# Nanobody designs against the Bacillales DNA-entry nuclease

The target was the DNA-entry nuclease from Bacillales.

Target sequence: MSLIDGSVKYDDQGRMKYHPKYHTRHGKRFTEDELIYLCKFWEIDNIRDLSLGLGKTEMTLASRITNLKKSGKYEVYKAMELSD

Starting nanobody, numbered sequentially along the chain: QVQLQESGGGLVQAGGSLRLSCAASGNLSSLSSMGWYRQAPGKERELVAGITSNGYTKYADSVKGRFTISRDNAKNTVYLQMNSLKPEDTAVYYCAVLRYPRFGRPGDYTYWGQGTQVTVSS

Folding the sequences together gives this model.
């Protein structure tokens, strides 16, 4: 479907490193809608697709999920619905 | 409640070009993505091109290099520039607004336009 730019670099675990074309929301706080999306589909969609959809690196997503699980907020966001 | 208004379809000879437009109105979230899907007779609806709110684009392999999706966020409008059209591109083209950027699984959280016919004659 979509081709990843050949200039993209990957870490030792195969995760995309920061690239300004793909991670346009890098360094910005997660909005509530972004957290709902992330938590709803974390166990369903692959991390690359979530990363590209959110504009944040795969490492950022993994770290955020870890922290949300520790704080007890993961299940809260996973259960929320976006307004129509 | 999102309402979609499509335009730009029609009949064109192979090798020609068309530009589709779709304006969305209503409450769009900051994650809302827009895209174009198409359905030919006897086939399932398939993604043609999608664009996220942050500008990431995704294309079907069959249209890469020929079609370009773009978005005007101020107008909540998505465009599809279709160049080098082939008879195989003949289909009803549907504008979509997706509440989550899951283009391969548009699902229950998708608003659809009425569709516009694109016919490419050989």
């Amino acid at each position: 479907m979509s081709l990843i730019d050949g200039s993209v670099k990957y870490d030792d675990q195969g995760r995309m490193k920061y690239h300004p074309k793909y991670h346009t929301r890098h360094g910005k706080r997660f909005t509530e809608d972004e957290l709902i999306y992330l938590c709803k589909f974390w166990e369903i969609d692959n991390i690359r697709d979530l990363s590209l959809g959110l504009g944040k690196t795969e490492m950022t997503l993994a770290s955020r999920i870890t922290n949300l699980k520790k704080s007890g907020k993961y299940e809260v966001y996973k259960a929320m619905e976006l307004s129509d | 409640q999102v309402q979609l208004q499509e335009s730009g379809g029609g009949l064109v000879q192979a090798g020609g070009s068309l530009r589709l437009s779709c304006a969305a109105s209503g409450n769009l979230s900051s994650l809302s993505s827009m895209g174009w899907y198409r359905q030919a007779p006897g086939k399932e609806r398939e993604l043609v091109a999608g664009i996220t709110s942050n500008g990431y684009t995704k294309y079907a392999d069959s249209v890469k290099g020929r079609f370009t999706i773009s978005r005007d966020n101020a107008k909540n409008t998505v465009y599809l520039q279709m160049n080098s059209l082939k008879p195989e591109d003949t289909a009803v083209y549907y504008c979509a607004v997706l509440r989550y950027p899951r283009f391969g699984r548009p699902g229950d959280y998708t608003y659809w336009g009425q569709g516009t016919q694109v016919t490419v004659s050989s």

Every structure and effect reported here comes from computational prediction rather than measurement.

## 1. Y100F, P101V, Y111G

These three CDR3 edits produced a large predicted loss. In the starting design, the first template, Tyr100 lay against target Tyr37, Lys40, Phe41 and Leu82, Pro101 met target Tyr37 and Gly53, and Tyr111 grazed target Asp84. The variant could not be placed reliably, and no single edit could be blamed.

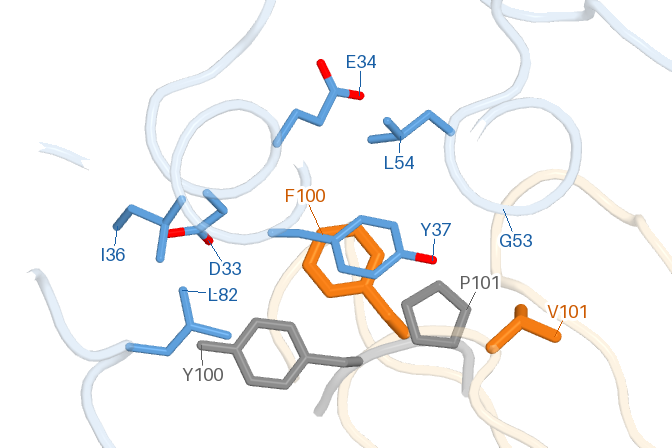
Y100F and P101V overlaid on the earlier pose near target Glu34, Tyr37 and Leu82, with old side chains gray, new ones orange and target residues blue. Here and below, any dashes link polar atoms that lie close in one sampled model; the text goes by what most predictions agree on, which may be fewer bonds.

## 2. N54L, F103I, P106A

A predicted gain followed N54L in CDR2 with F103I and P106A in CDR3. Binder Asn54 had only skimmed the surface, whereas leucine rested on target Arg25 and Leu54, plausibly adding nonpolar contact. Positions 103 and 106 made no lasting contact before or after, and binder Tyr56 left target Tyr22. No edit was isolated, and all three entered the template.

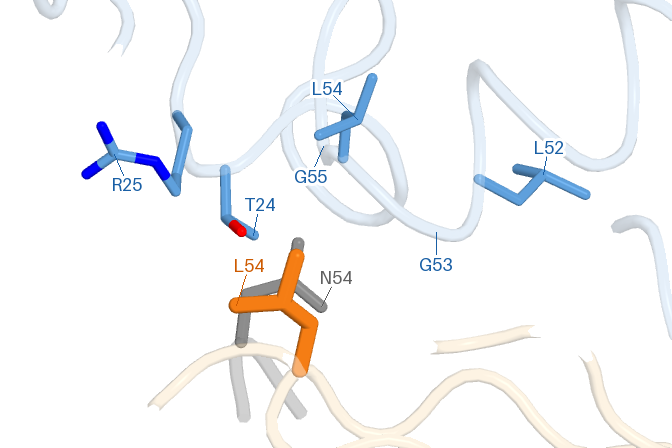
N54L beside target Arg25 and Leu54.

## 3. S30F, Y56I, T57Y, G107E

Together, these edits gave a predicted gain and were carried forward. In CDR1, Phe30 reached target Arg25 and Glu34, where serine had no steady partner. In CDR2, Ile56 kept the contact with target Leu52, while Tyr57 lay against target Ser2 and formed backbone hydrogen bonds with it; threonine had only brushed target Leu3. Position 107 stayed clear of the target. The added contacts may have outweighed a lost salt bridge between binder Lys58 and target Asp49.

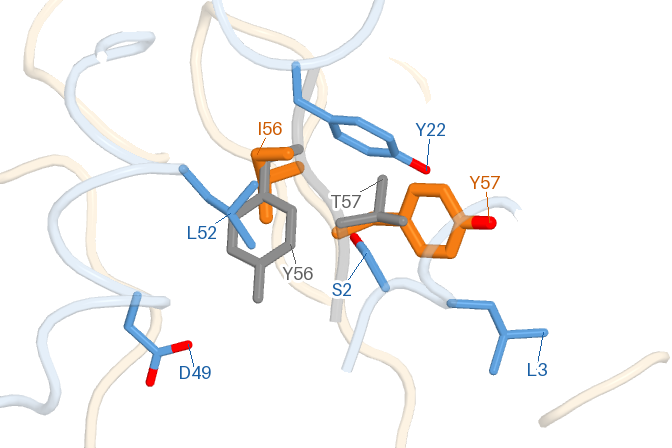
Y56I and T57Y near target Ser2, Leu3 and Leu52.

## 4. S32Y, L54V, Y57P, L98G

This combination led to a large predicted loss, and the template was kept. Binder Leu54 had only glancing contacts in the template, and valine met target Arg25. Positions 32 and 98 remained out of contact. Pro57 gave up the hydrogen bonds to target Ser2, a plausible cause because proline lacks a backbone NH and restricts the chain's shape.

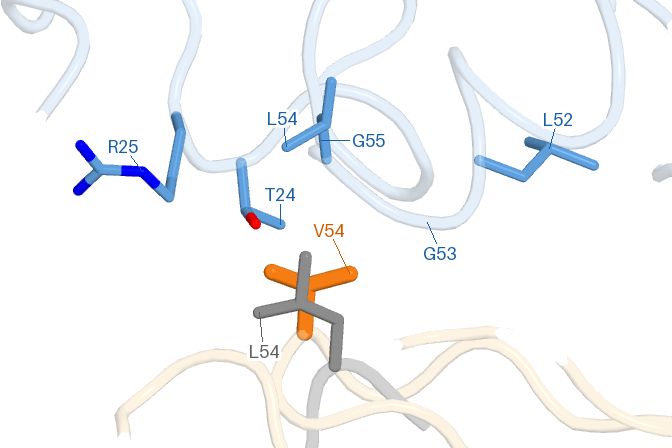
L54V near target Arg25 and Leu54.

## 5. R102V

On its own, R102V in CDR3 caused a large predicted loss. Arg102 had lain against target Phe41 and formed a salt bridge with target Asp45. Valine contacted target Tyr37 and Phe41 but offered no charge. Binder Arg105 took up a bridge to Asp45 without rescuing the design, suggesting that the placement of the charge mattered. The template kept Arg102.

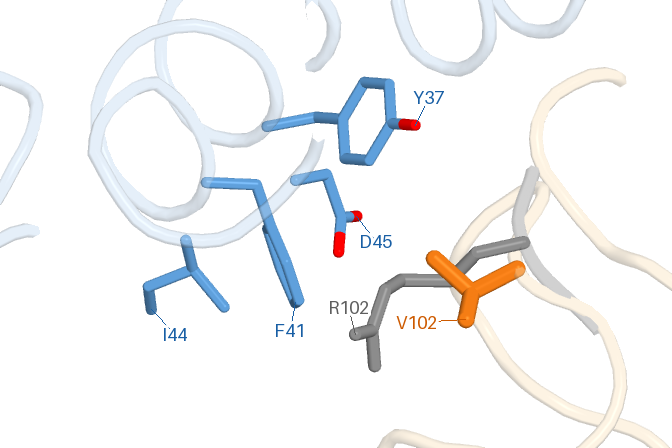
R102V beside target Tyr37, Phe41 and Asp45.

## 6. L98G

The single CDR3 edit L98G yielded a predicted gain and joined the template. Neither residue held a contact with the target, so contacts did not explain the result; glycine may have let the loop settle differently. The loss in design 4 therefore probably arose from its other edits or their combination.

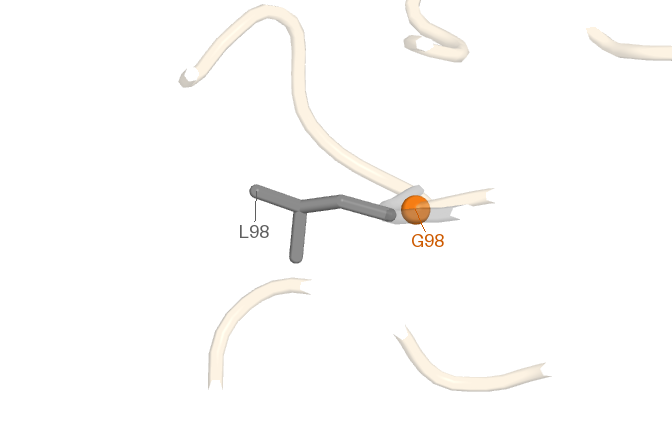
L98G, with no target residue near enough to be drawn.

## 7. F30W, I56P, K58G, Y59L

These edits resulted in a large predicted loss and were dropped. Trp30 kept the contacts with target Arg25 and Glu34, added target Leu54 and hydrogen-bonded to Glu34. In CDR2, Pro56 traded target Leu52 for a backbone hydrogen bond to target Ser2, Gly58 lost target Met1, and position 59 stayed out of contact. Binder Tyr57 also lost its bonds to Ser2, and binder Leu31 left target Tyr37. A disturbed CDR2 may have outweighed the additions.

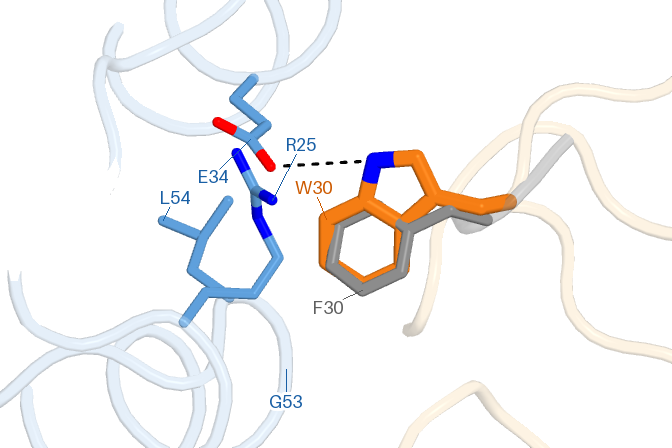
F30W beside target Arg25, Glu34 and Leu54.

## 8. L54F

L54F left the prediction essentially unchanged, so the template retained leucine. The ring turned glancing contacts into packing against target Arg25, Gly53, Leu54 and Gly55, while binder Leu31 lost target Tyr37. These changes may have offset each other.

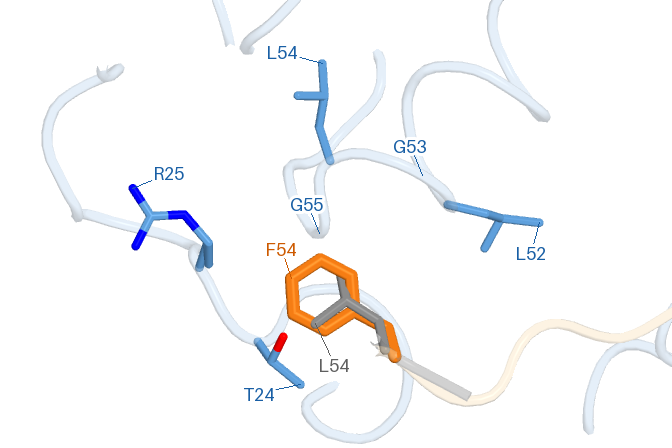
L54F against target Arg25, Gly53, Leu54 and Gly55.

## 9. L31F

A predicted loss came from L31F in CDR1, which was not kept. Phenylalanine preserved leucine's contacts with target Asp33, Glu34 and Tyr37 and added target Leu54. The contacts did not account for the loss, although a rigid ring may have fitted this helix surface less well.

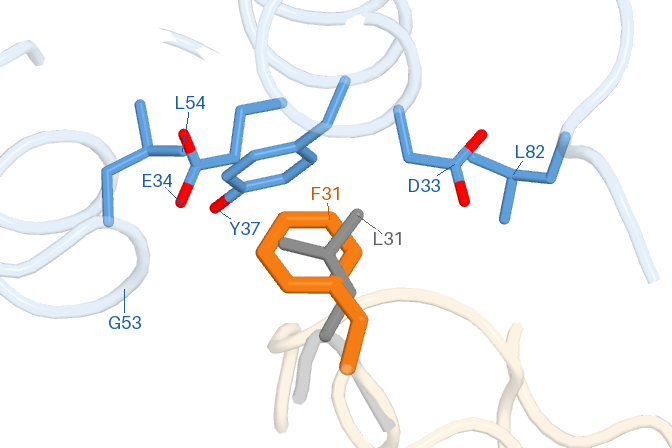
L31F near target Asp33, Glu34, Tyr37 and Leu54.

## 10. L31Y, L54T, R102F

This design showed a large predicted loss and was set aside. The nanobody shifted: Tyr31 lost leucine's helix contacts, Thr54 met target Tyr22, and Phe102 barely reached target Asp45 and Asp49. Binder Ile56 left target Leu52, and Tyr57 lost part of its hold on target Ser2. Removing the Arg102 salt bridge probably contributed, as design 5 suggested.

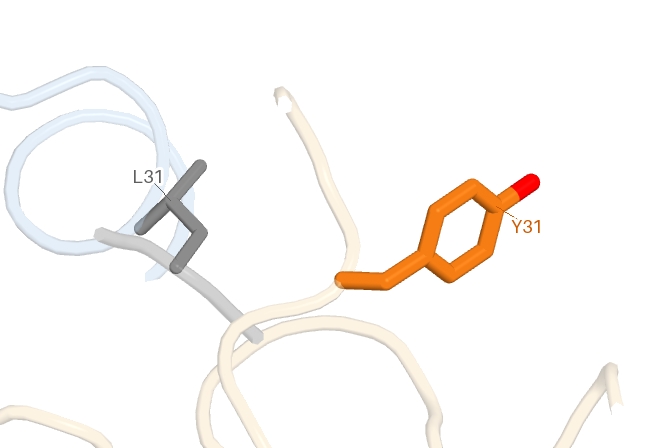
L31Y with the old binder overlaid on the new pose and no target residue near enough to be drawn.

## 11. F30I, G55M, Y100H, R102A

The outcome of these four edits was a large predicted loss, and none was retained. The pose moved, Ile30 lost target Glu34 and only grazed Arg25, and Met55 gave up glycine's faint contact with target Ser2. His100 preserved the contacts with target Tyr37, Phe41 and Leu82. Ala102 could neither pack firmly nor pair with target Asp45, again a likely contributor.

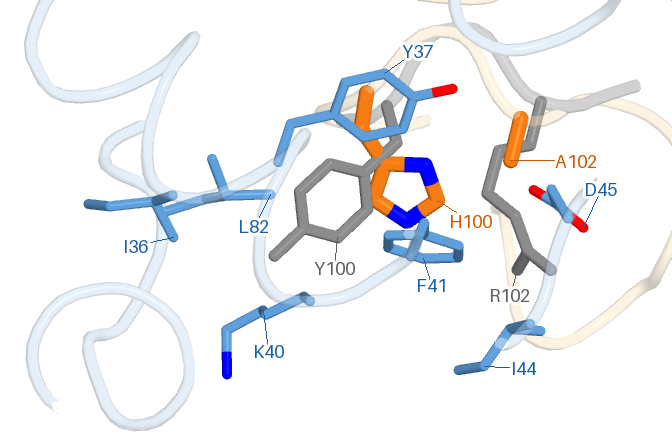
Y100H and R102A near target Tyr37, Phe41, Asp45 and Leu82.

## 12. L54Y, Y57H, Y100L

Combining these edits brought a large predicted loss, leaving the template in place. Tyr54 settled against target Arg25, Gly53 and Leu54, and Leu100 kept tyrosine's three partners. His57 lost the hydrogen bonds and packing with target Ser2. That was the clearest change, though losing the ring at position 100 may also have mattered.

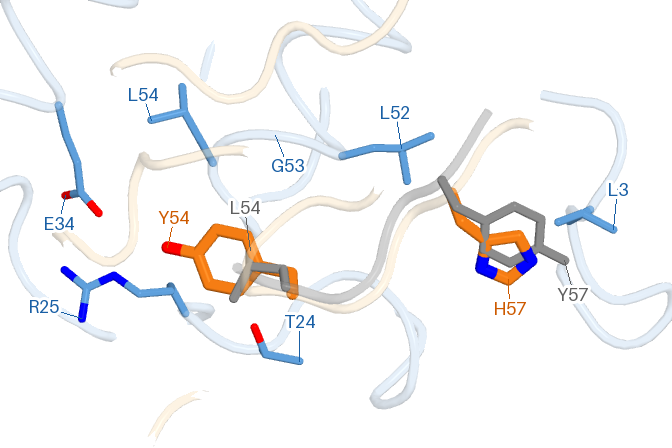
L54Y and Y57H near target Leu3, Arg25, Gly53 and Leu54.

## 13. R99D

Reversing a CDR3 charge with R99D made no appreciable predicted difference, and the edit was not adopted. Arg99 had lain on target Leu82, hydrogen-bonded to the backbone of Leu82 and Ser83, and formed a salt bridge with Asp84. Aspartate merely brushed Leu82. Those bonds apparently added little, perhaps because the target's C-terminal tail is flexible.

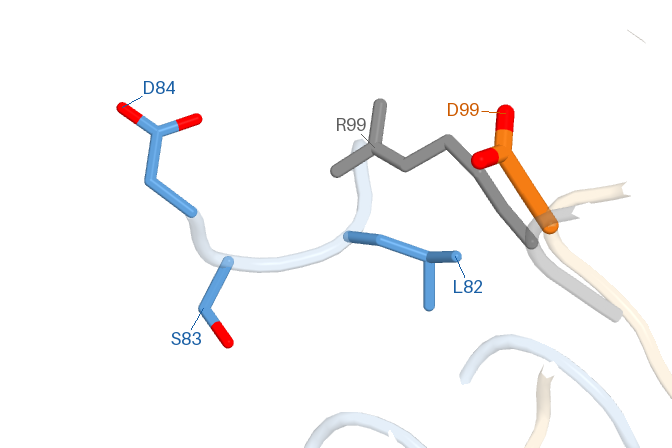
R99D beside target Leu82, Ser83 and Asp84.

## 14. R99L

R99L was likewise neutral in the prediction, and arginine stayed. Leucine replaced the polar network with faint contacts to target Leu82 and Asp84. Tolerance of both acidic and nonpolar residues suggested that this position carried little of the interface.

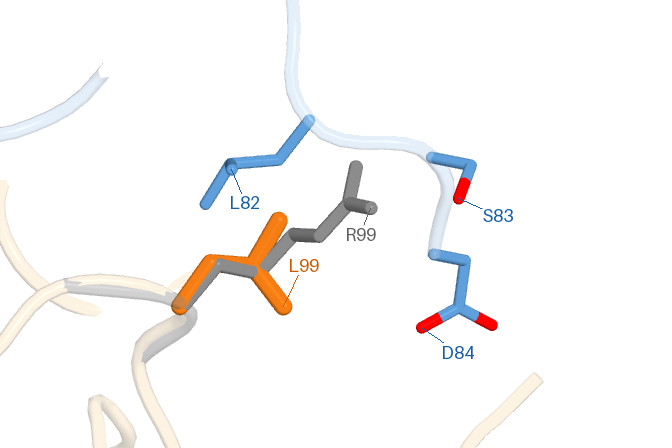
R99L beside target Leu82, Ser83 and Asp84.

## 15. P101F

P101F alone incurred a large predicted loss and was discarded. Proline had fitted against target Tyr37 and Gly53, while the variant had no reliable placement, as with the valine-containing design 1. Proline's compact ring may both fit this site and hold CDR3 in shape.

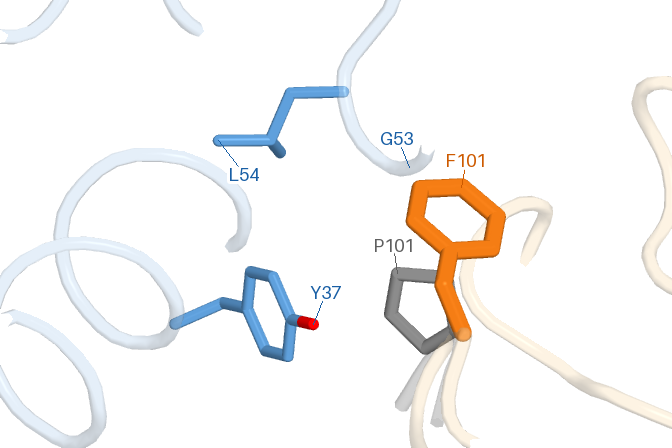
P101F near target Tyr37, Gly53 and Leu54.

## 16. F30Y, Y57I, Y100N

A large predicted loss accompanied these edits, so the template stood. Tyr30 kept phenylalanine's packing and added hydrogen bonds to target Thr31 and Glu34. Ile57 lost the bonds to target Ser2, Asn100 retained target Tyr37 but lost Phe41 and Leu82, and binder Leu31 left Tyr37. Any of these lost contacts could have contributed.

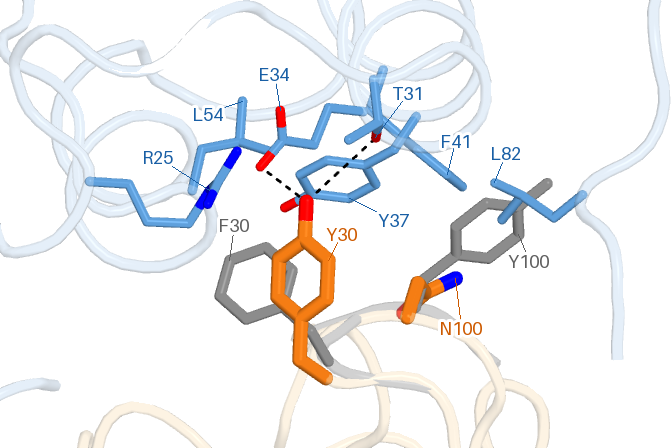
F30Y and Y100N near target Thr31, Glu34, Tyr37 and Phe41.

## Final design and target preferences

Design 6 was the best overall, with a confidently modelled interface and a large predicted gain over the start. It carried S30F, N54L, Y56I, T57Y, L98G, F103I, P106A and G107E.

Final sequence: QVQLQESGGGLVQAGGSLRLSCAASGNLSFLSSMGWYRQAPGKERELVAGITSLGIYKYADSVKGRFTISRDNAKNTVYLQMNSLKPEDTAVYYCAVGRYPRIGRAEDYTYWGQGTQVTVSS

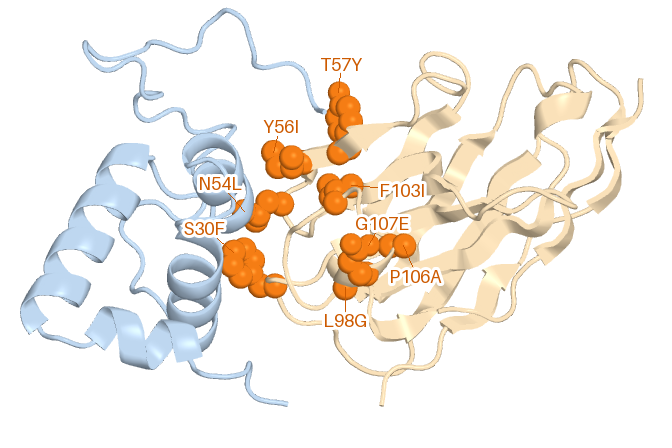
The final complex, with the target pale blue, the binder pale orange and side chains that differ from the start as orange spheres.

The predictions favored a CDR3 built around target Tyr37 and Phe41. Single edits supported compact Pro101 against target Tyr37 and Gly53, and long, positive Arg102 reaching target Asp45. Glycine was preferred to leucine at binder position 98, without any direct contact. In CDR1, leucine suited position 31 better than an aromatic ring.

Support for the other contacts came only from combined edits: aromatic Phe30 on target Arg25 and Glu34, nonpolar Ile56 on target Leu52, Tyr57 hydrogen-bonded to target Ser2, and aromatic Tyr100 on target Tyr37, Phe41 and Leu82. Binder position 54 accepted leucine or phenylalanine, and position 99 tolerated basic, acidic and nonpolar side chains.

The predictions argued against replacing Pro101, removing the charge at position 102 or enlarging Leu31 and, less directly, against prolines at binder positions 56 and 57 or other edits that loosened the hold on target Ser2. Extra contacts alone did not ensure a predicted gain.